# Antibody mutations at the interface with a Prochlorococcus cupin

The target was a cupin domain-containing protein from Prochlorococcus: MQSTKQWDGNFLPHYPTSNAEITVLRITIPAGVNLPLHTHPVISAGVILQGTLQLTLQDGTTRLFNQGAALIETVNTVHTGKSLGPKDTVVLVFCAGSKHLPTTVQVKTQAL

The starting antibody Fv, numbered sequentially along each chain, was: VH: QVQLQESGPGLVKPSETLSLTCTVSGFPVSKYELHWVRQAPGKGLEWLGVIISAEFTQYNTPFTSRLTISVDTSKNQFSLKLSSVTAADTAVYYCARANVYGFSHWGQGTLVTVSS VL: EIVLTQSPDFQSVTPKEKVTITCRASQSVGSNLHWYQQKPDQSPKLLIKHASTLESGIPSRFSGSGSGTDFTLTINSLEAEDAATYYCQQDYLSPPTFGQGTKLEIK

Predicted starting complex, target first:
């Protein structure tokens, strides 16, 4: 996969210019679990190693990513993810960020 | 404007198949989570199942052998078929769209009575 | 599956009083708990989403609180039109489930 666009169709922001920090994550989401609403302050891309991941924007529009699919995550856009089952969802994620930024920020209060 | 509306027969004989259609306007069925929920007279709400992005279906465990949810994207509709019905399947049936949190939009509901 | 237990099942209340309805989950749902109002012969209406966020168009006398396993719906200064059945619902873990309902009647 090669793209300048995030899975929601919007363009990626610029790469960080200083204090670069790469994070590589292997994330397991148990089958049927709905993750909290969140944002990513860093650029990230992932591959679905197992299961099916559903990603949903704040307006309720949703996309599915099956095993073997690659995706480019949204940056600073509110969304959620759900592991659909029957298998747990396993995602390998590469994050290109900065030392002082977390890879994920949960959204506590949101007007929907 | 987002709207959902259930349609189908109000009376179904035991052992036959209950068939309902939800007609949707204001959004494409292929881009959302679309659910069926029912309520037996005087009882609480019971989740039946979902179709997600016109592709993925999941059914509540008691219904896995009897329930089929499908979509017709050209008509912007999704449907429920529940086979081998009994009097216990008498209920008001709702279609609903999930948002990020909860079921934000509901049809008006349609009563289906299972009776000889 | 996650079982939601509401309390009370039924309450008869006087207008302008404060009403509190509770919902307890059999395991943590984080803040993925929502509240609905259903009036007789009507479809459910979403009131509160994500434990505490008021749905658009819902009067400010309704509020929600809690996280994890214990949640509360509060109606400050009850009005006659609030006579209805109230349901909590979780969507943290599939299948989504509803509480058994709390019926409010107005004296």

All structures and binding effects described here, however believable, were computed rather than measured.

## The light-chain loops

The first design put tryptophan in place of light Tyr92 and serine in place of light Leu93. The tyrosine had rested on target Val33 and shared a backbone hydrogen bond with Asn34, while the leucine covered target Gly32 and Val33. Computed binding went down. Trp92 kept a backbone bond to Asn34 but leaned on that residue instead of Val33, and Ser93 found no lasting partner. Uncovering the hydrophobic valine was a plausible cost.

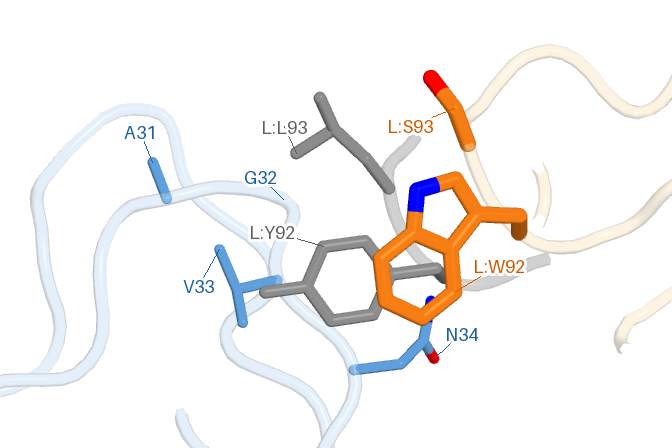
Tryptophan in place of light Tyr92 and serine in place of light Leu93, with old side chains gray, new ones orange and target Ala31 to Asn34 blue. The close-ups each come from a single predicted structure, whose polar contacts are dashed; some don't hold up in repeat predictions, and the text doesn't count them.

Next came isoleucine in place of light Thr53, which had grazed target Thr109, Gln110 and Leu112, and valine in place of light Ser94, whose backbone had bonded to that of target Gly32. This design scored below the start. Ile53 settled against Thr109 and Leu112, but Val94 made no stable contact, so the lost hydrogen bond may have outweighed the added packing.

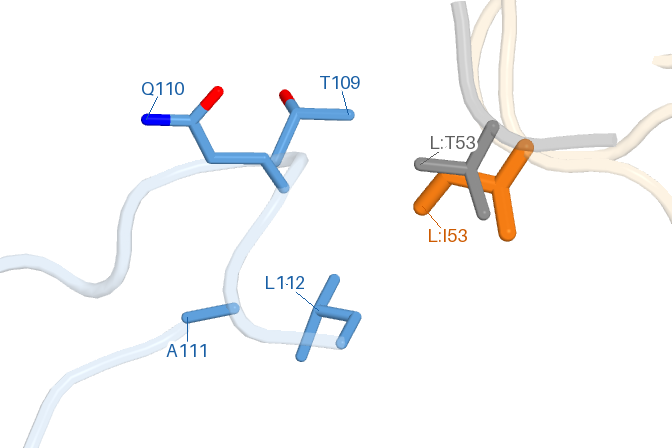
Isoleucine in place of light Thr53, beside target Thr109 to Leu112.

## Around CDR-H2

Heavy Ser53 had hydrogen-bonded to the backbone of target Thr62 and touched Leu64, and heavy Asn99 had bonded to the backbone of target Gly60. With threonine in place of Ser53 and glutamine in place of Asn99, predicted affinity was lower than at the start. Thr53 merely lay against Thr62, and Gln99 hardly reached Gly60. Each mutation added just one carbon, yet both hydrogen bonds disappeared, and either change could have been responsible.

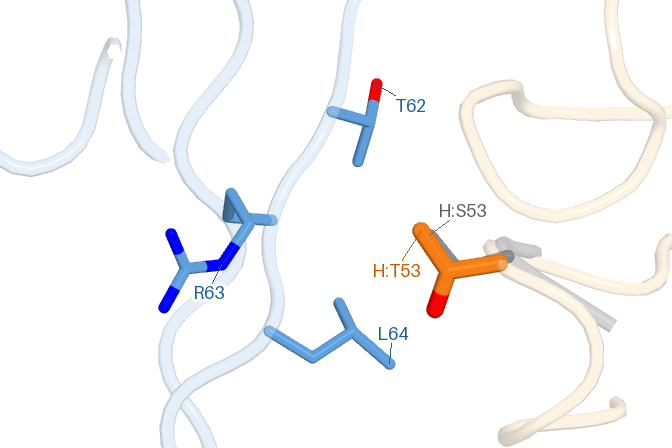
Threonine in place of heavy Ser53, with target Thr62, Arg63 and Leu64.

Alanine in place of heavy Ser53 was then tried alone, at the same contact with target Thr62 and Leu64. Computed binding went up, and this became the running best. Ala53 gave up the hydrogen bond but stayed against Leu64. A hydroxyl must shed water to enter an interface, and this one's bond perhaps did not repay that cost, whereas a methyl group suited the neighboring leucine.

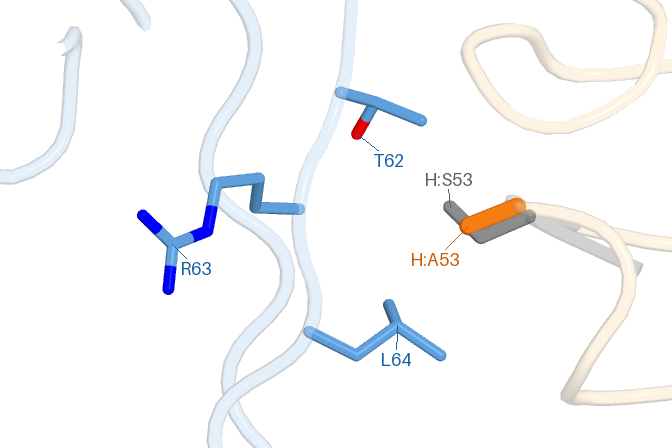
Alanine in place of heavy Ser53, with target Thr62, Arg63 and Leu64.

On that background, leucine went in place of heavy Phe56, whose ring had lain on target Leu84. The result was expected to be a weaker binder. Leu56 still touched Leu84, and heavy Gln58 gained a bond to that residue's backbone. Farther away, however, light Tyr92 and Leu93 came off target Val33, and light Ser94 lost its bond to target Gly32. The smaller side chain may have let the antibody sit differently, at the light chain's expense.

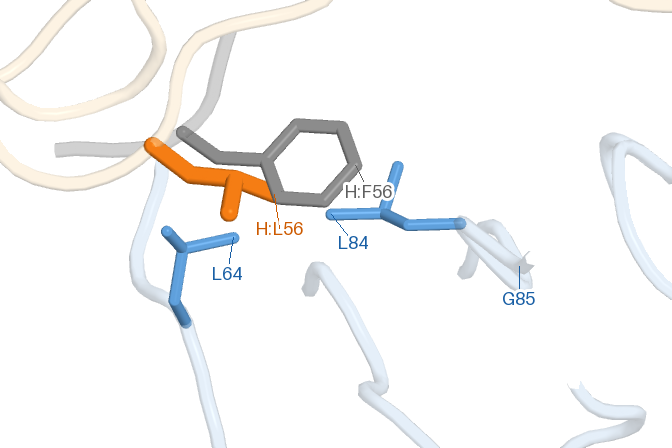
Leucine in place of heavy Phe56, near target Leu64, Leu84 and Gly85.

Another design combined phenylalanine in place of heavy Ala53, which had touched target Leu64, with threonine in place of light Leu93, which had covered target Gly32 and Val33. It scored far below the running best. Phe53 spread over target Thr62, Arg63 and Leu64, Thr93 bonded to the Gly32 backbone, and heavy Glu55 bonded to target Asn66. Despite these additions, the ring may have crowded a site suited to alanine, or the lost leucine packing may have been costly.

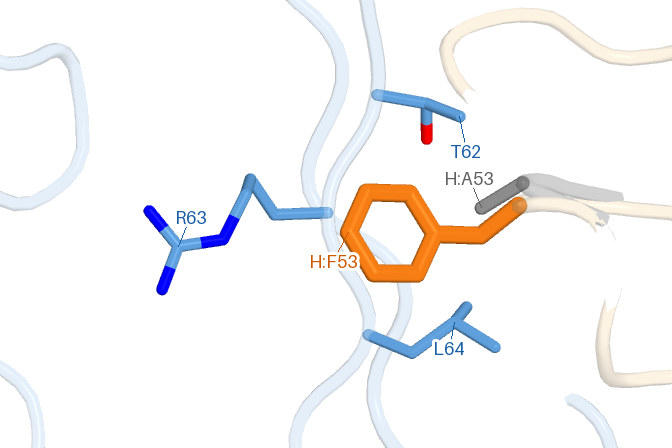
Phenylalanine in place of heavy Ala53, with target Thr62, Arg63 and Leu64.

Leucine in place of heavy Glu55 came together with tyrosine in place of heavy Phe56. The old residues had rested on target Leu64 and Leu84, respectively. The pair was predicted to be harmful. Tyr56 stayed on Leu84 and added bonds to the backbone of target Leu84 and Gly85, while Leu55 had no consistent contact. Losing the Leu64 contact or burying a new hydroxyl could have explained the drop.

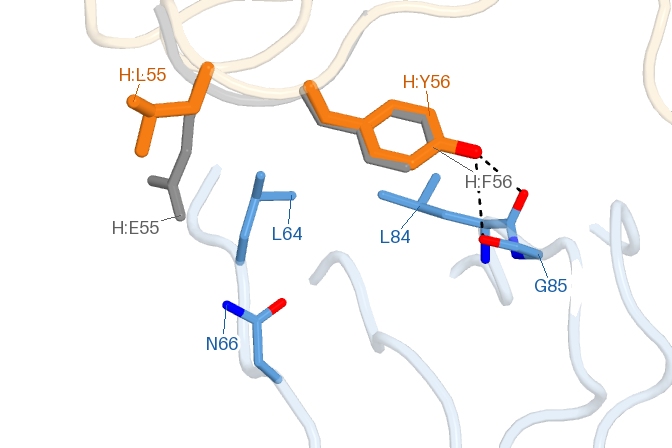
Leucine in place of heavy Glu55 and tyrosine in place of heavy Phe56, with target Leu64, Asn66, Leu84 and Gly85.

## Around CDR-H1 and CDR-H3

In the running best, heavy Lys31 paired backbone to backbone with target Thr62, and heavy Asn99 only brushed target Gln58, Asp59 and Gly60. With serine in place of Lys31 and histidine in place of Asn99, computed binding went down. Ser31 preserved the backbone pairing, and His99 bonded to the Gln58 backbone. Heavy Glu33, heavy Glu55 and light His50 also gained contacts with target Gln54, Asn66 and Leu112, respectively. These contacts did not explain the decline.

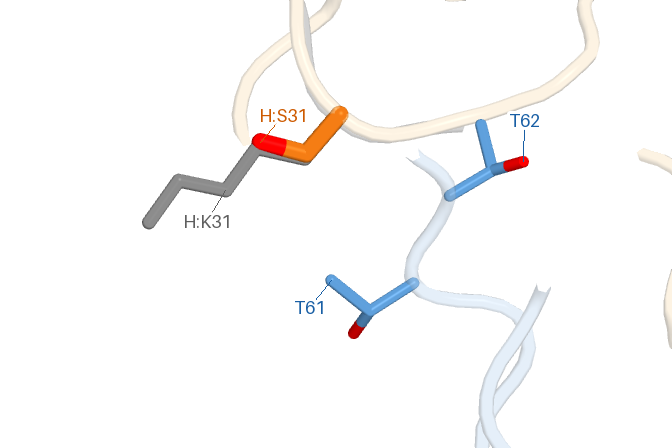
Serine in place of heavy Lys31, beside target Thr61 and Thr62.

The following design put proline in place of heavy Val100 and serine in place of light Thr53. The valine had nestled among target Leu37, Thr56, Gln58 and Thr80, while the threonine, in this background, had bonded to the backbone of target Thr109. Predicted affinity was higher, and both mutations joined the running best. Pro100 touched Thr56 and Gln58, light Ser53 met target Leu112, and heavy Asn99 settled onto target Gly60. Proline restricts the backbone and may have held CDR-H3 in a suitable shape, although its effect was not separated from the serine's.

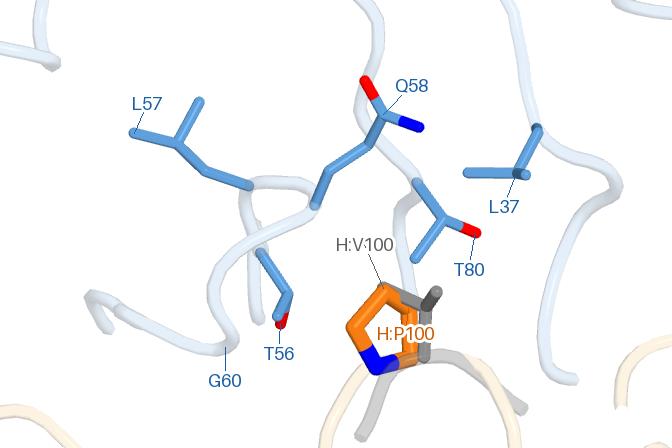
Proline in place of heavy Val100, among target Leu37, Thr56, Gln58 and Thr80.

Histidine in place of heavy Tyr32 changed a ring that had lain over target Gly60 and Thr61. The mutation was predicted to be harmless but brought no clear gain, and it was not kept. His32 covered the same residues, and heavy Arg97 gained a bond to the backbone of target Asp59. Either flat ring seemed adequate for this surface.

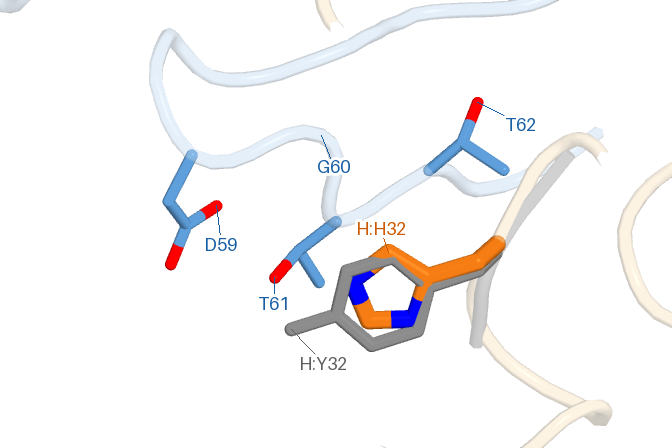
Histidine in place of heavy Tyr32, with target Asp59 to Thr62.

Serine in place of heavy Lys31 returned, now with leucine in place of heavy Pro100. The lysine had made its backbone bond to target Thr62, and the proline had touched target Thr56 and Gln58. Computed binding went down sharply. Ser31 kept the bond and Leu100 reached target Leu37, Gln58 and Thr80, but heavy Asn99 left target Gly60 and light Ser53 left target Leu112. A larger, more flexible residue may have displaced the loop, though the serine could also have contributed.

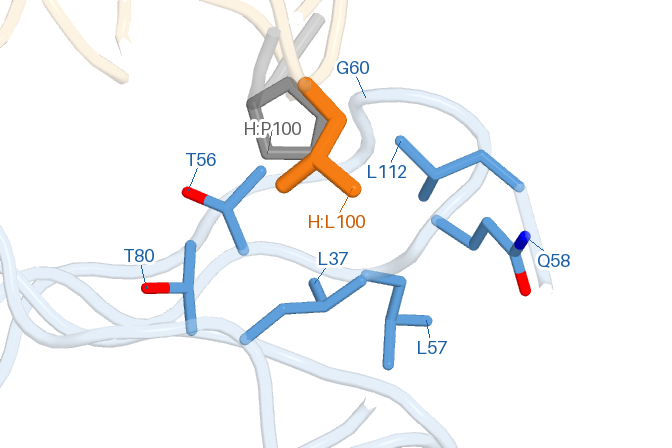
Leucine in place of heavy Pro100, with target Leu37, Thr56, Gln58, Thr80 and Leu112.

Leucine in place of heavy Lys31 was paired with alanine in place of light Ser53, at the contacts with target Thr62 and Leu112, respectively. Predicted affinity was essentially unchanged, and the running best stood. Both contacts survived. Because heavy position 31 bonded through its backbone, the lysine's charge probably mattered little, and the serine's hydroxyl looked similarly dispensable.

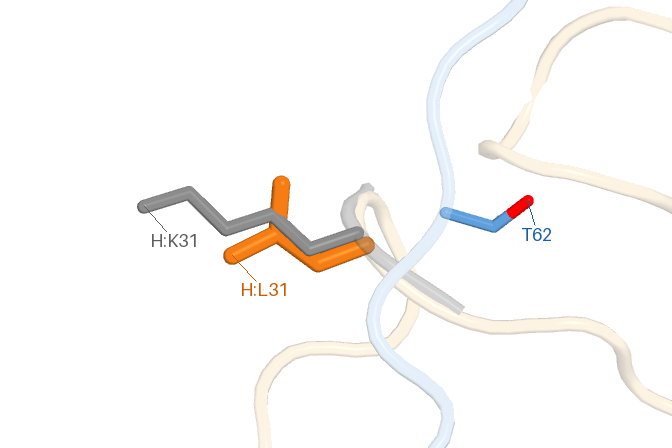
Leucine in place of heavy Lys31, beside target Thr62.

## Near target Gln54 and Lys82

Tyrosine in place of light Ser94 put a large ring where the backbone had bonded to target Gly32. This design was expected to be a much weaker binder. Tyr94 leaned on target Lys82, but the Gly32 bond vanished and light Tyr92 came off target Val33. Valine here had lost the same bond, suggesting that bulkier side chains kept the two backbones apart.

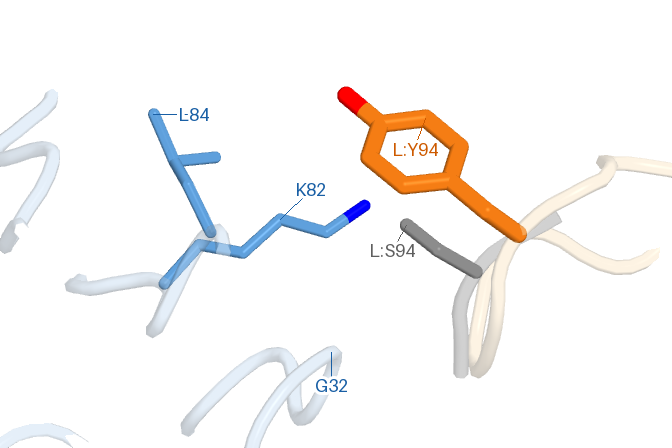
Tyrosine in place of light Ser94, with target Gly32, Lys82 and Leu84.

Heavy Ile52 had sat among target Gln54, Leu64 and Leu84. With aspartate in place of Ile52, predicted affinity was far lower. No reliable bound arrangement emerged, so new contacts could not be assigned. A likely reason was the cost of putting a charged carboxylate between two leucines while removing the hydrocarbon that had covered them.

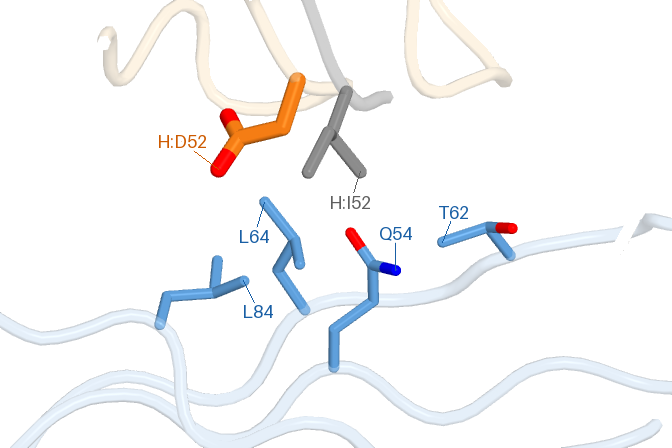
Aspartate in place of heavy Ile52, with target Gln54, Thr62, Leu64 and Leu84.

Histidine went in place of heavy Glu33, which had formed a hydrogen bond with target Gln54 and a salt bridge with Lys82. The design scored far below the running best, and its placement on the target was uncertain. Histidine, bulkier and mostly neutral, probably could not reproduce the glutamate's fit beside these polar residues.

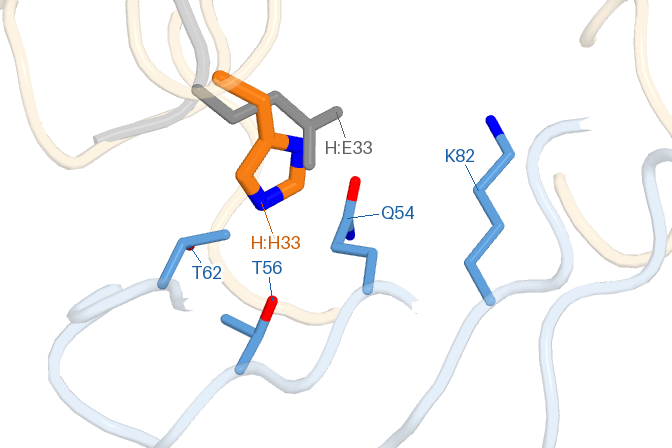
Histidine in place of heavy Glu33, with target Gln54, Thr56, Thr62 and Lys82.

## The CDR3 loops

Threonine in place of heavy Asn99, which had rested on target Gly60, accompanied leucine in place of light Asp91, whose backbone had bonded to target Asn34. Together they were predicted to be helpful, and both entered the running best. Thr99 touched target Asp59 as well as Gly60, and Leu91 retained the backbone bond. Heavy Tyr101 gained a bond to target Gln58, light His50 met target Leu37, and light Ser94 bonded to target Lys82, which lost its salt bridge with heavy Glu33. That bridge was therefore apparently not essential. The gain may have come from a closer fit across several loops, and neither mutation could be credited alone.

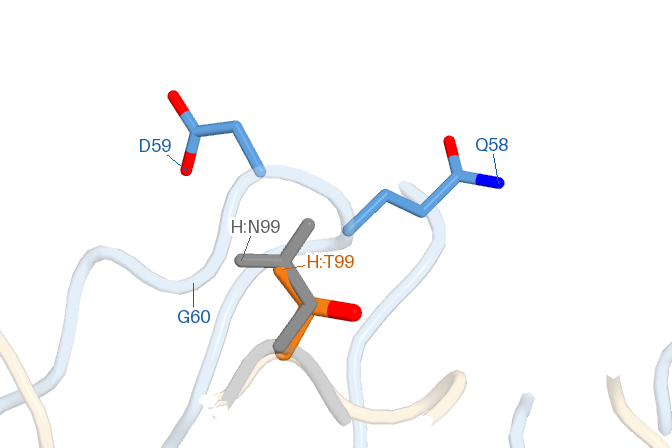
Threonine in place of heavy Asn99, beside target Gln58, Asp59 and Gly60.

Heavy Pro100 now contacted target Leu37, Thr56, Leu57, Gln58 and Thr80. With histidine in place of Pro100, computed binding went down. His100 retained only Leu37 and Thr80, and heavy Thr99 lost target Asp59. As with leucine earlier, a larger residue lacking proline's constraint seemed to fit this site less well.

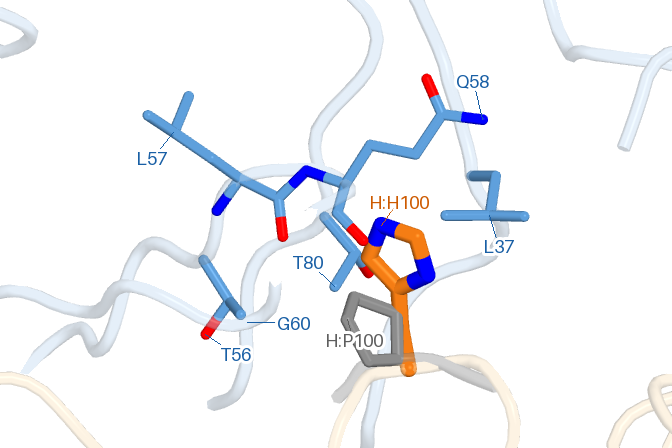
Histidine in place of heavy Pro100, among target Leu37, Thr56, Leu57, Gln58 and Thr80.

## The whole interface

The best design overall carried alanine in place of heavy Ser53, threonine in place of heavy Asn99, proline in place of heavy Val100, serine in place of light Thr53 and leucine in place of light Asp91. Its predicted affinity was far higher than the starting antibody's, and its interface was modelled with confidence.

Its sequence was: VH: QVQLQESGPGLVKPSETLSLTCTVSGFPVSKYELHWVRQAPGKGLEWLGVIIAAEFTQYNTPFTSRLTISVDTSKNQFSLKLSSVTAADTAVYYCARATPYGFSHWGQGTLVTVSS VL: EIVLTQSPDFQSVTPKEKVTITCRASQSVGSNLHWYQQKPDQSPKLLIKHASSLESGIPSRFSGSGSGTDFTLTINSLEAEDAATYYCQQLYLSPPTFGQGTKLEIK

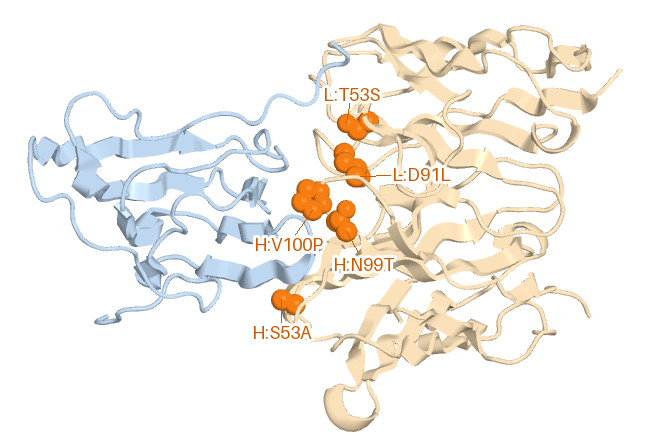
The final complex, with the target pale blue, the antibody pale orange and side chains that differ from the start as orange spheres.

The predictions favored hydrophobic cover for target Leu64 and Leu84, supplied by heavy Ile52, a small Ala53 and an aromatic Phe56. Beside that patch they preferred glutamate at heavy 33, facing target Gln54. Along target Thr56 to Thr61, they favored a compact residue at heavy 100 and threonine at heavy 99, and accepted either ring tried at heavy 32. Heavy Pro100 and Thr99 each arrived with a light-chain mutation, so the support was for those pairs.

On the light chain, the predictions favored a CDR-L3 whose backbone bonded to target Gly32 and Asn34, with Tyr92 and Leu93 covering target Val33 and a small serine at 94. Heavy 31 and light 53 appeared to allow some variety.

The changes to avoid, by these predictions, were an acidic residue at heavy 52, histidine at heavy 33, leucine at heavy 56, and bulk at heavy 100, light 94 and probably heavy 53. Extra hydrogen bonds did not reliably raise computed binding, and the favored designs kept the heavy and light loops seated on the target together.